# Reading a nanobody interface against a Pseudomonas type II secretion protein

The target is a type II secretion system protein from Pseudomonas, possibly one domain of it. The binder is a nanobody of 117 residues, and both chains are numbered sequentially.

Target: MFFLPGMLKAREDSKLSTAITQLQKDFPGAIARQVSRTNTCSTTTITAAKLKERGLPDLTVWNTAWTVDAVTSNQVTISYTIDSTDTNAAADLATALNQSNNIVKNSATATGNTKVTVAYRCN

Starting design: QVQLQESGGGLVQPGGSLRLSCAASGSTSSIHRMGWYRQAPGKQRELVAAILDNGFIVYADSVKGRFTISRDNAKNTVYLQMNSLKPEDTAVYYCTAREDGSEEDYWGQGTQVTVSS

Predicted complex (target, then binder):
């Protein structure tokens, strides 16, 4: 089945909407549950593998990787990769995340149209 | 494969400064993140600072305002400027690098930093 142009845009808009929900709600939720389980936020207790055990998906909505880039005693940094035909996807995702109360203020940063990096508090 | 070589450690008095360097060699084109960890005897290894390929920088709270991480992409080298050093900063400092999409770190051999009278 060939996709018409409007169907391709709708599929990309749906992926973007899902990514926004994951990064605004699911990622901070998984981090909070992991911190509650271990009573600490550190590089040994917060890993991609552990957050997947807390319910996060194996891959991004574009079937690419997401990673835990850095963990301090109070902050977790995540990169979420993007493979989209929508050339505004990374910018729109970062903009939506920066409106959320669930991230470190203004921490969502797009790298071209291939990745968004964002920080979460871990208390 | 990526190889990391640290330099710049040593013995310094409290309040002093040191500058650590870490040069990456090998297959360096995919490095997403470089950073520094430290480990004191009897303590868990902790992240000190990291710098991502997009310029995003992370510091441990214990070093903010005293330590500055920077990256020279042309030389594939990361630096850690350590000012106002305290005895609590005494540790082996390890340079790390991570490729894009990976959770696995490459590790240097470590360089000793000792802050003591």

Every structure and outcome here is computed: the effect of each sequence change is inferred from how a structure prediction model rates the interface, and nothing is measured.

In the starting model, the binder lies against target strands running through Asp69 and Ala70 and through Lys115 and Thr117. Binder His32 hydrogen-bonds to Asp69 and Lys115, while Asp53 and Asp100 form salt bridges with Lys115. Arg33 and Arg98 reach the backbone of Asp69 and Val68. Leu47 and Val58 pack on Ala70, Phe56 covers Thr77, Ser107, Thr117 and Ala119, and Glu103 rests on Ala48, Thr67 and Val68.

The starting design is the first current lead. Each round asks about changes made to the lead of that moment.

## Round 1: Leu52His with Phe56Gln

Claim: the Leu52His, Phe56Gln variant and the current lead bind the target about equally. True or false?

Result: False; the variant is predicted to bind worse, and the lead stays. Leu52 packs on Thr117, whereas His52 hydrogen-bonds to Asp69. Phe56 covers four target residues, but Gln56 only grazes Ser107 and Thr117. Val58 also loses Ala70. A likely reason is that the new hydrogen bond does not repay the lost packing.

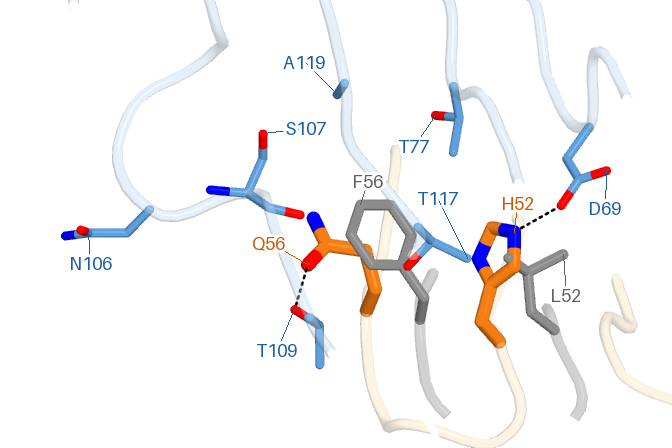
Close-up of Leu52His and Phe56Gln, old side chains gray and new ones orange, with target residues including Asp69, Ser107 and Thr117 in blue. Each close-up shows one of several predicted models, with close polar atoms joined by dashes; some don't hold up in repeat predictions, and the text doesn't count them.

## Round 2: Phe56Leu, Asp100Glu and Gly101Asn

Should I prioritize this triple change when choosing which binders to make?

Result: Yes, prioritize it; predicted binding rises, and the variant becomes the current lead. Leu56 touches Thr77 and Thr117 only lightly, less than Phe56 does, and Leu52 gives up Thr117. Glu100 keeps the salt bridge with Lys115, and Asn101 packs on Ala65, where Gly101 has only slight contact. That added packing may help, but the three changes come together and none can be credited alone.

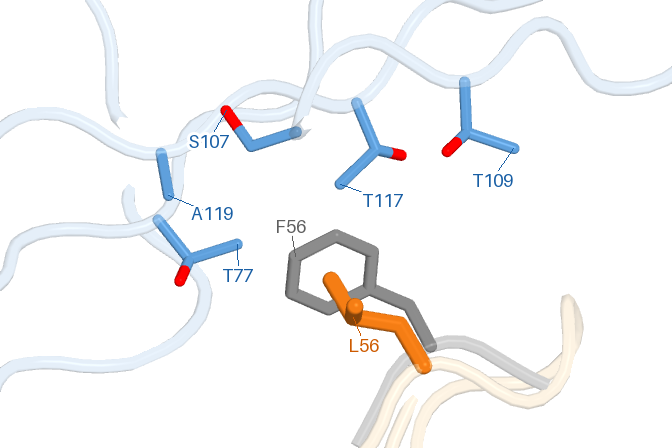
Close-up of Phe56Leu, with target residues including Thr77 and Thr117.

## Round 3: Leu52Asn with Asp53Asn

Would you expect Leu52Asn plus Asp53Asn to help this binder engage the target?

Result: No, it should hinder engagement, by a large predicted margin; the lead stays. In the lead, Leu52 packs on Asp69 and Asp53 holds a salt bridge with Lys115. The variant's model is too uncertain to show what replaces them. Asparagine has no charge to offer Lys115, which plausibly contributes.

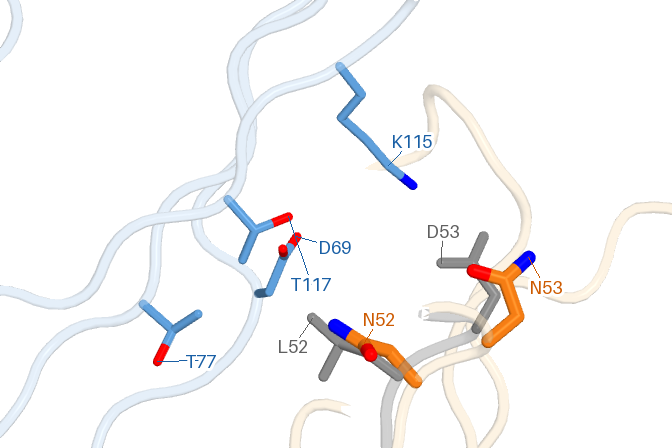
Close-up of Leu52Asn and Asp53Asn, the variant laid onto the earlier design's pose, with target residues including Asp69 and Lys115.

## Round 4: His32Asp with Ser102Thr

Is the His32Asp, Ser102Thr variant an improvement over the current lead for binding the target?

Result: No, it's predicted to be on par, so the lead stays. His32 contacts both Asp69 and Lys115; Asp32 makes only slight contact with Lys115. Residue 102 grazes Thr67 either way. Asn54 loses its hydrogen bond to Thr117, and Glu100 its salt bridge. These losses don't explain a level result, though Asp32's negative charge near Lys115 may compensate in part.

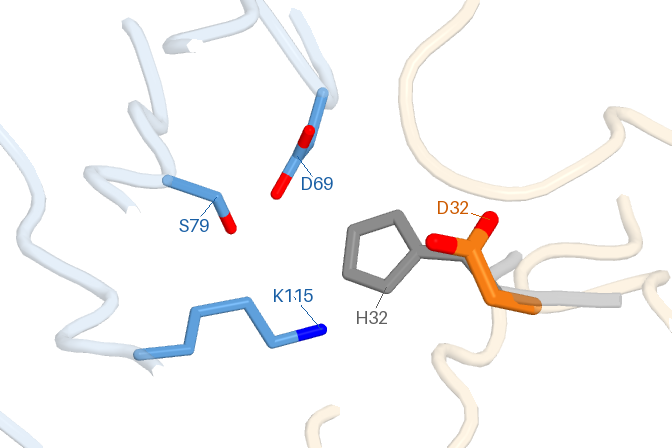
Close-up of His32Asp, with target residues Asp69, Ser79 and Lys115.

## Round 5: His32Tyr

Claim: the His32Tyr variant and the current lead bind the target about equally. True or false?

Result: False; the variant is predicted to bind far worse, and the lead stays. Tyr32 still hydrogen-bonds to and packs on Asp69, but His32's contacts with Lys115 disappear, as does Glu100's salt bridge with that lysine. With one change made, the drop belongs to tyrosine. Its larger side chain may disturb the surroundings of Lys115.

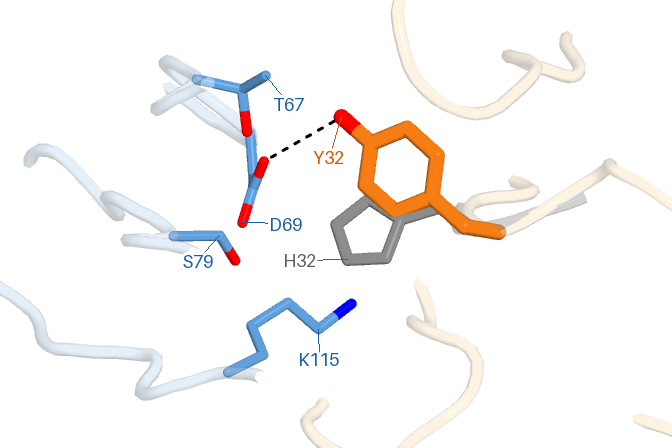
Close-up of His32Tyr, with target residues including Asp69 and Lys115.

## Round 6: His32Arg, Leu56Tyr and Glu100Asp

Should I prioritize His32Arg, Leu56Tyr and Glu100Asp together when choosing which binders to make?

Result: No, deprioritize the set; predicted binding falls, and the lead stays. Tyr56 gains packing on Thr77, Ser107 and Thr117. Against that, Arg32 makes no lasting target contact, and Asp100 loses the salt bridge that Glu100 has with Lys115. Placing a positive arginine near a positive lysine is probably unfavorable, though the three effects can't be separated.

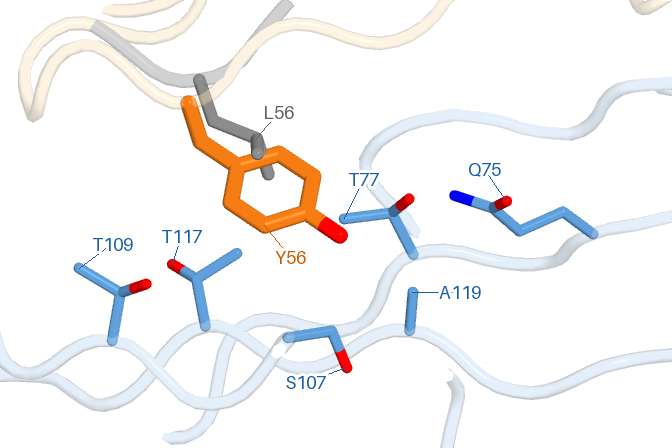
Close-up of Leu56Tyr, with target residues including Thr77, Ser107 and Thr117.

## Round 7: Asn101Asp

Would you expect Asn101Asp to help this binder engage the target?

Result: No, predicted engagement seems unaffected, and the lead stays. Asp101 keeps Asn101's packing on Ala65 and adds a hydrogen bond to Thr81. The extra bond brings no visible gain, perhaps because a charged side chain pays more to leave water.

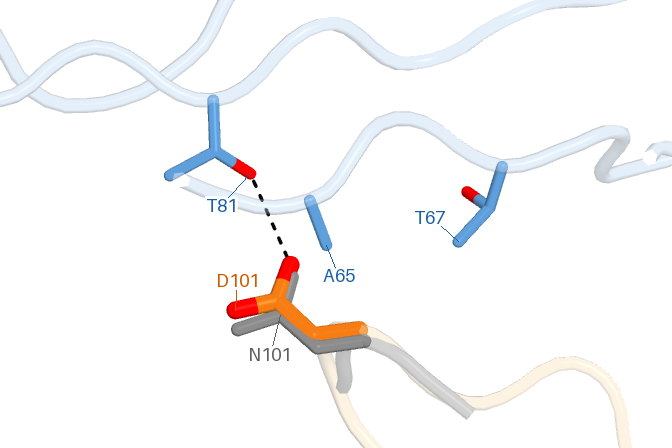
Close-up of Asn101Asp, with target residues Ala65, Thr67 and Thr81.

## Round 8: Leu52His with Leu56Thr

Is the Leu52His, Leu56Thr variant an improvement over the current lead for binding the target?

Result: No, it's a large step backward in the prediction; the lead stays. Leu52 packs on Asp69, and Leu56 lightly meets Thr77 and Thr117. The variant's placement can't be trusted, so its new contacts go unread. Both changes replace a greasy side chain with a more polar one, a plausible cost.

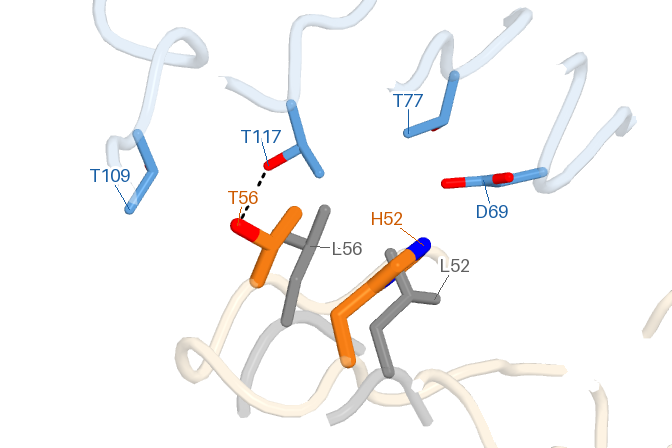
Close-up of Leu52His and Leu56Thr, with target residues Asp69, Thr77, Thr109 and Thr117.

## Round 9: Leu52Trp, Asn54Gly and Ser102Arg

Claim: the Leu52Trp, Asn54Gly, Ser102Arg variant and the current lead bind the target about equally. True or false?

Result: False; the variant is predicted to bind worse, and the lead stays. Trp52 gains much: a hydrogen bond to Asp69 and packing on Asp69, Ala70, Thr77 and Thr117. Gly54 swaps a side-chain bond to Thr117 for a backbone one to Thr111, and Arg102 still only grazes Thr67. Meanwhile His32 stops packing on Asp69, Tyr37 leaves Thr43 and Leu47 leaves Ala70. Tryptophan's bulk may push those neighbors away.

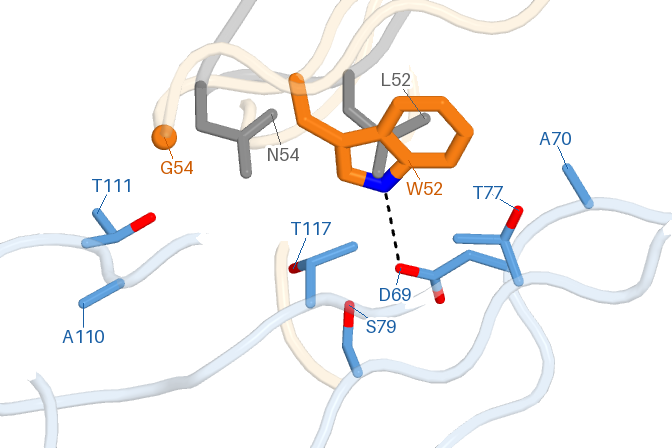
Close-up of Leu52Trp and Asn54Gly, with target residues including Asp69, Ala70, Thr111 and Thr117.

## Round 10: Leu52Pro with Leu56Gln

Should I prioritize Leu52Pro plus Leu56Gln when choosing which binders to make?

Result: No, deprioritize the pair; predicted binding falls sharply, and the lead stays. What is at stake is Leu52's packing on Asp69 and Leu56's light touch on Thr77 and Thr117. The new pose is unreliable, so the contacts can't say what goes wrong. Proline's rigid ring may strain the loop.

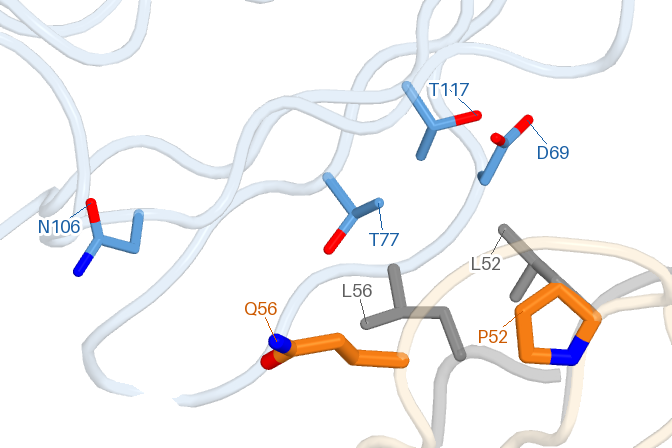
Close-up of Leu52Pro and Leu56Gln, the variant laid onto the earlier design's pose, with target residues including Asp69 and Thr117.

## Round 11: Arg33Thr with Arg98Met

Would you expect Arg33Thr plus Arg98Met to help this binder engage the target?

Result: No, it should hinder engagement badly, according to the model; the lead stays. Arg33 and Arg98 hydrogen-bond to the backbone of Asp69 and Val68 respectively. No dependable pose shows what follows. Methionine can't supply a side-chain hydrogen bond of arginine's kind, a possible cause, but the two changes remain entangled.

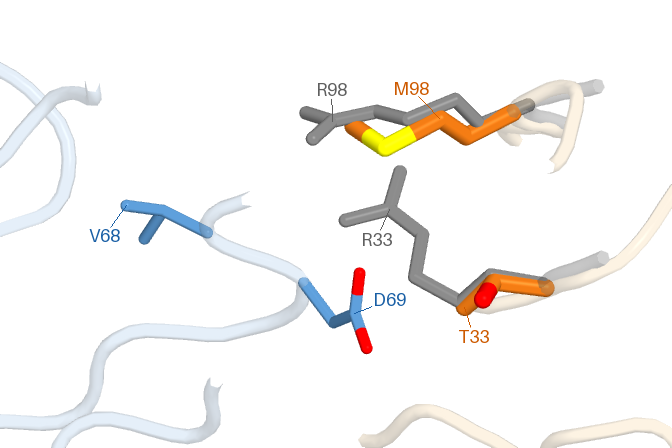
Close-up of Arg33Thr and Arg98Met, the variant laid onto the earlier design's pose, with target residues Val68 and Asp69.

## Round 12: Tyr59Arg with Glu103Gly

Is the Tyr59Arg, Glu103Gly variant an improvement over the current lead for binding the target?

Result: No, it's a step far backward in the prediction, and the lead stays. Tyr59 only brushes Thr72, while Glu103 packs on Ala48 and Thr67. The variant's contacts can't be read with any certainty. Glycine has no side chain with which to keep Glu103's packing, which may matter most, though Tyr59Arg could share the blame.

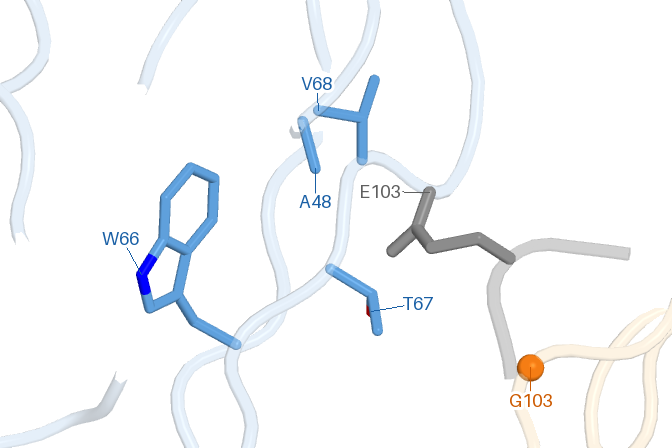
Close-up of Glu103Gly, the variant laid onto the earlier design's pose, with target residues Ala48, Trp66, Thr67 and Val68.

## Round 13: Leu52Asn with Leu56His

Claim: the Leu52Asn, Leu56His variant and the current lead bind the target about equally. True or false?

Result: False; the variant is predicted to bind far worse, and the lead stays. Leu52's packing on Asp69 and Leu56's slight contacts with Thr77 and Thr117 are again the ones at risk, and again the model settles on no reliable arrangement. Loss of nonpolar surface at both positions is a reasonable suspicion, not a demonstrated cause.

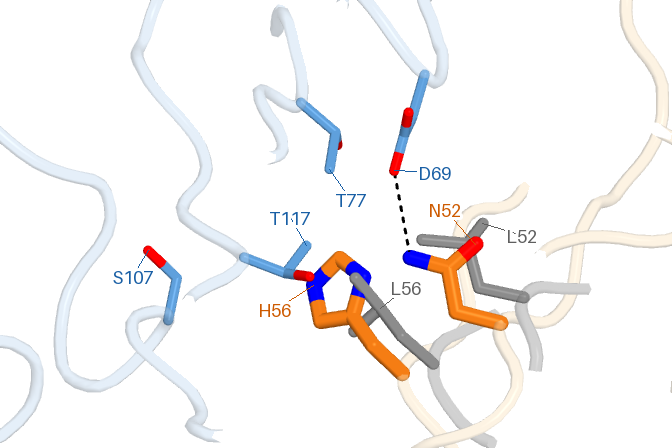
Close-up of Leu52Asn and Leu56His, with target residues Asp69, Thr77, Ser107 and Thr117.

## Round 14: His32Tyr, Val58Thr and Arg98Tyr

Should I prioritize His32Tyr, Val58Thr and Arg98Tyr together when choosing which binders to make?

Result: No, deprioritize the set; predicted binding falls a long way, and the lead stays. At risk are His32's contacts with Asp69 and Lys115, Val58's packing on Ala70 and Arg98's bond to the Val68 backbone. The variant's pose is too uncertain to interpret. His32Tyr alone is already predicted to be very damaging, so it may account for much of this; the other two remain unresolved.

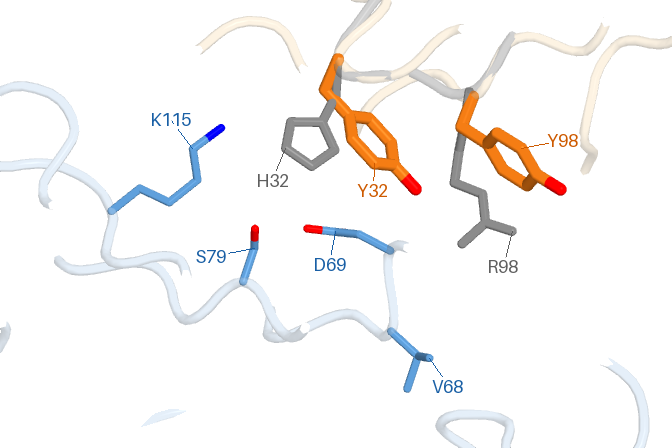
Close-up of His32Tyr and Arg98Tyr, the variant laid onto the earlier design's pose, with target residues including Val68, Asp69 and Lys115.

## Round 15: Arg33Ile

Would you expect Arg33Ile to help this binder engage the target?

Result: Yes, it should help; the variant is predicted to bind better and becomes the current lead. Arg33's hydrogen bond to the Asp69 backbone gives way to Ile33 packing on Asp69, and Asn54 loses its bond to Thr117. On contacts alone this looks like no gain. One possible reason is that isoleucine, being uncharged, costs less to bury.

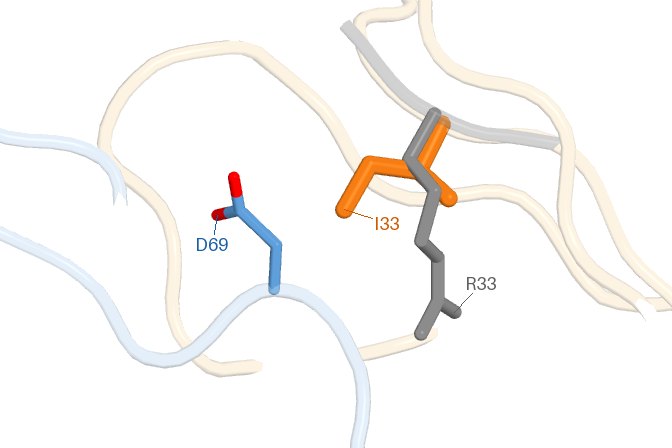
Close-up of Arg33Ile, with target residue Asp69.

## Round 16: Leu52Phe with Glu100Leu

Is the Leu52Phe, Glu100Leu variant an improvement over the current lead for binding the target?

Result: No, it's predicted to be a step backward, and the lead stays. Phe52 keeps Asp69 and adds Thr77 and Thr117, and Asn54 gains packing on Thr109. But Leu100 only skims Lys115, where Glu100 forms a salt bridge. Tyr37, Val58 and Glu103 also lose their packing on Thr43, Ala70 and Ala48. The missing negative charge at position 100 is one likely cost.

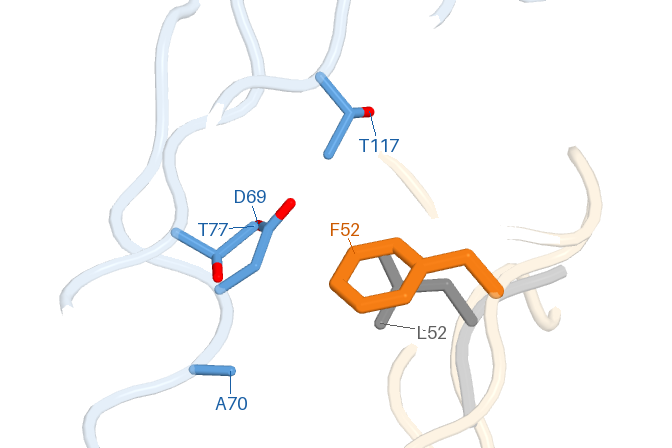
Close-up of Leu52Phe, with target residues Asp69, Ala70, Thr77 and Thr117.

## Round 17: Met34Leu with Ala50Val

Claim: the Met34Leu, Ala50Val variant and the current lead bind the target about equally. True or false?

Result: False; the variant is predicted to bind better and becomes the current lead. Residue 34 has no lasting target contact before or after. Ala50 has none either, while Val50 just reaches Ala70. Valine's larger nonpolar side chain may help there, but so slight a contact hardly explains the gain, and the two changes aren't separated.

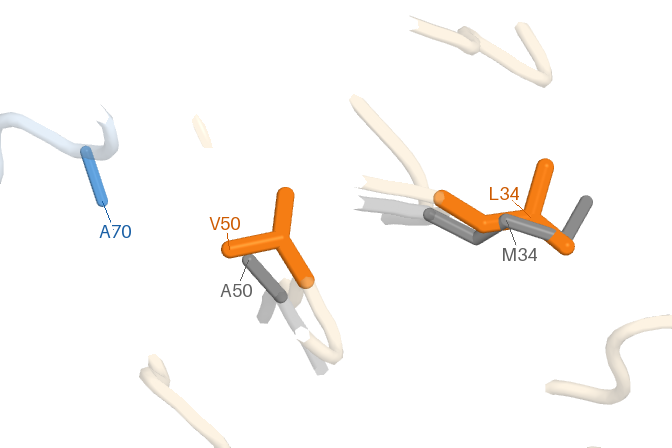
Close-up of Met34Leu and Ala50Val, with target residue Ala70.

## The final design

The last lead is the overall best, predicted to bind far better than the starting design. It carries Arg33Ile, Met34Leu, Ala50Val, Phe56Leu, Asp100Glu and Gly101Asn.

Final design: QVQLQESGGGLVQPGGSLRLSCAASGSTSSIHILGWYRQAPGKQRELVAVILDNGLIVYADSVKGRFTISRDNAKNTVYLQMNSLKPEDTAVYYCTAREENSEEDYWGQGTQVTVSS

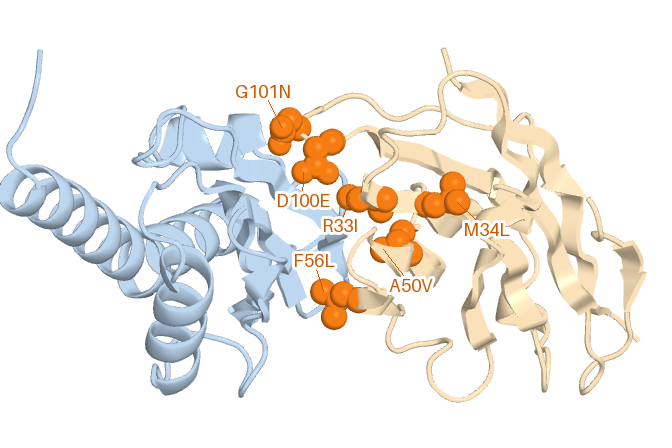
The whole final complex, target pale blue and binder pale orange, with the side chains that differ from the start as orange spheres.

## What this target wants from a binder

Lys115 favors negative charge. In the final model, Asp53 and Glu100 both form salt bridges with it, and variants that remove either charge are predicted to do worse, though always alongside other changes. The Glu100 bridge isn't an absolute requirement, since the His32Asp pair loses it and stays level.

Position 32 sits between Asp69 and Lys115 and suits histidine. Tyrosine is the clearest change to avoid, and arginine looks unpromising. Aspartate appears tolerable, at least beside Ser102Thr.

Position 33 favors nonpolar isoleucine over arginine, the clearest single gain. Leucine at 52 is best left alone: polar, proline and larger aromatic replacements all appear in losing combinations, though none is tested by itself. Leucine at 56 belongs to a winning set, while polar replacements and tyrosine appear only in losing ones.

Small nonpolar side chains suit the surface around Ala70, where Leu47, Val58 and probably Val50 meet it. Near Ala65, asparagine and aspartate at 101 serve equally well. Arg98, which bonds to the Val68 backbone, and Glu103, which packs on Ala48, are prudent to keep, although their replacements are never isolated.

Above all, the predictions favor keeping the whole network over enlarging one contact: Trp52 and Phe52 both touch more of the target, yet their variants lose packing elsewhere and are predicted to bind worse.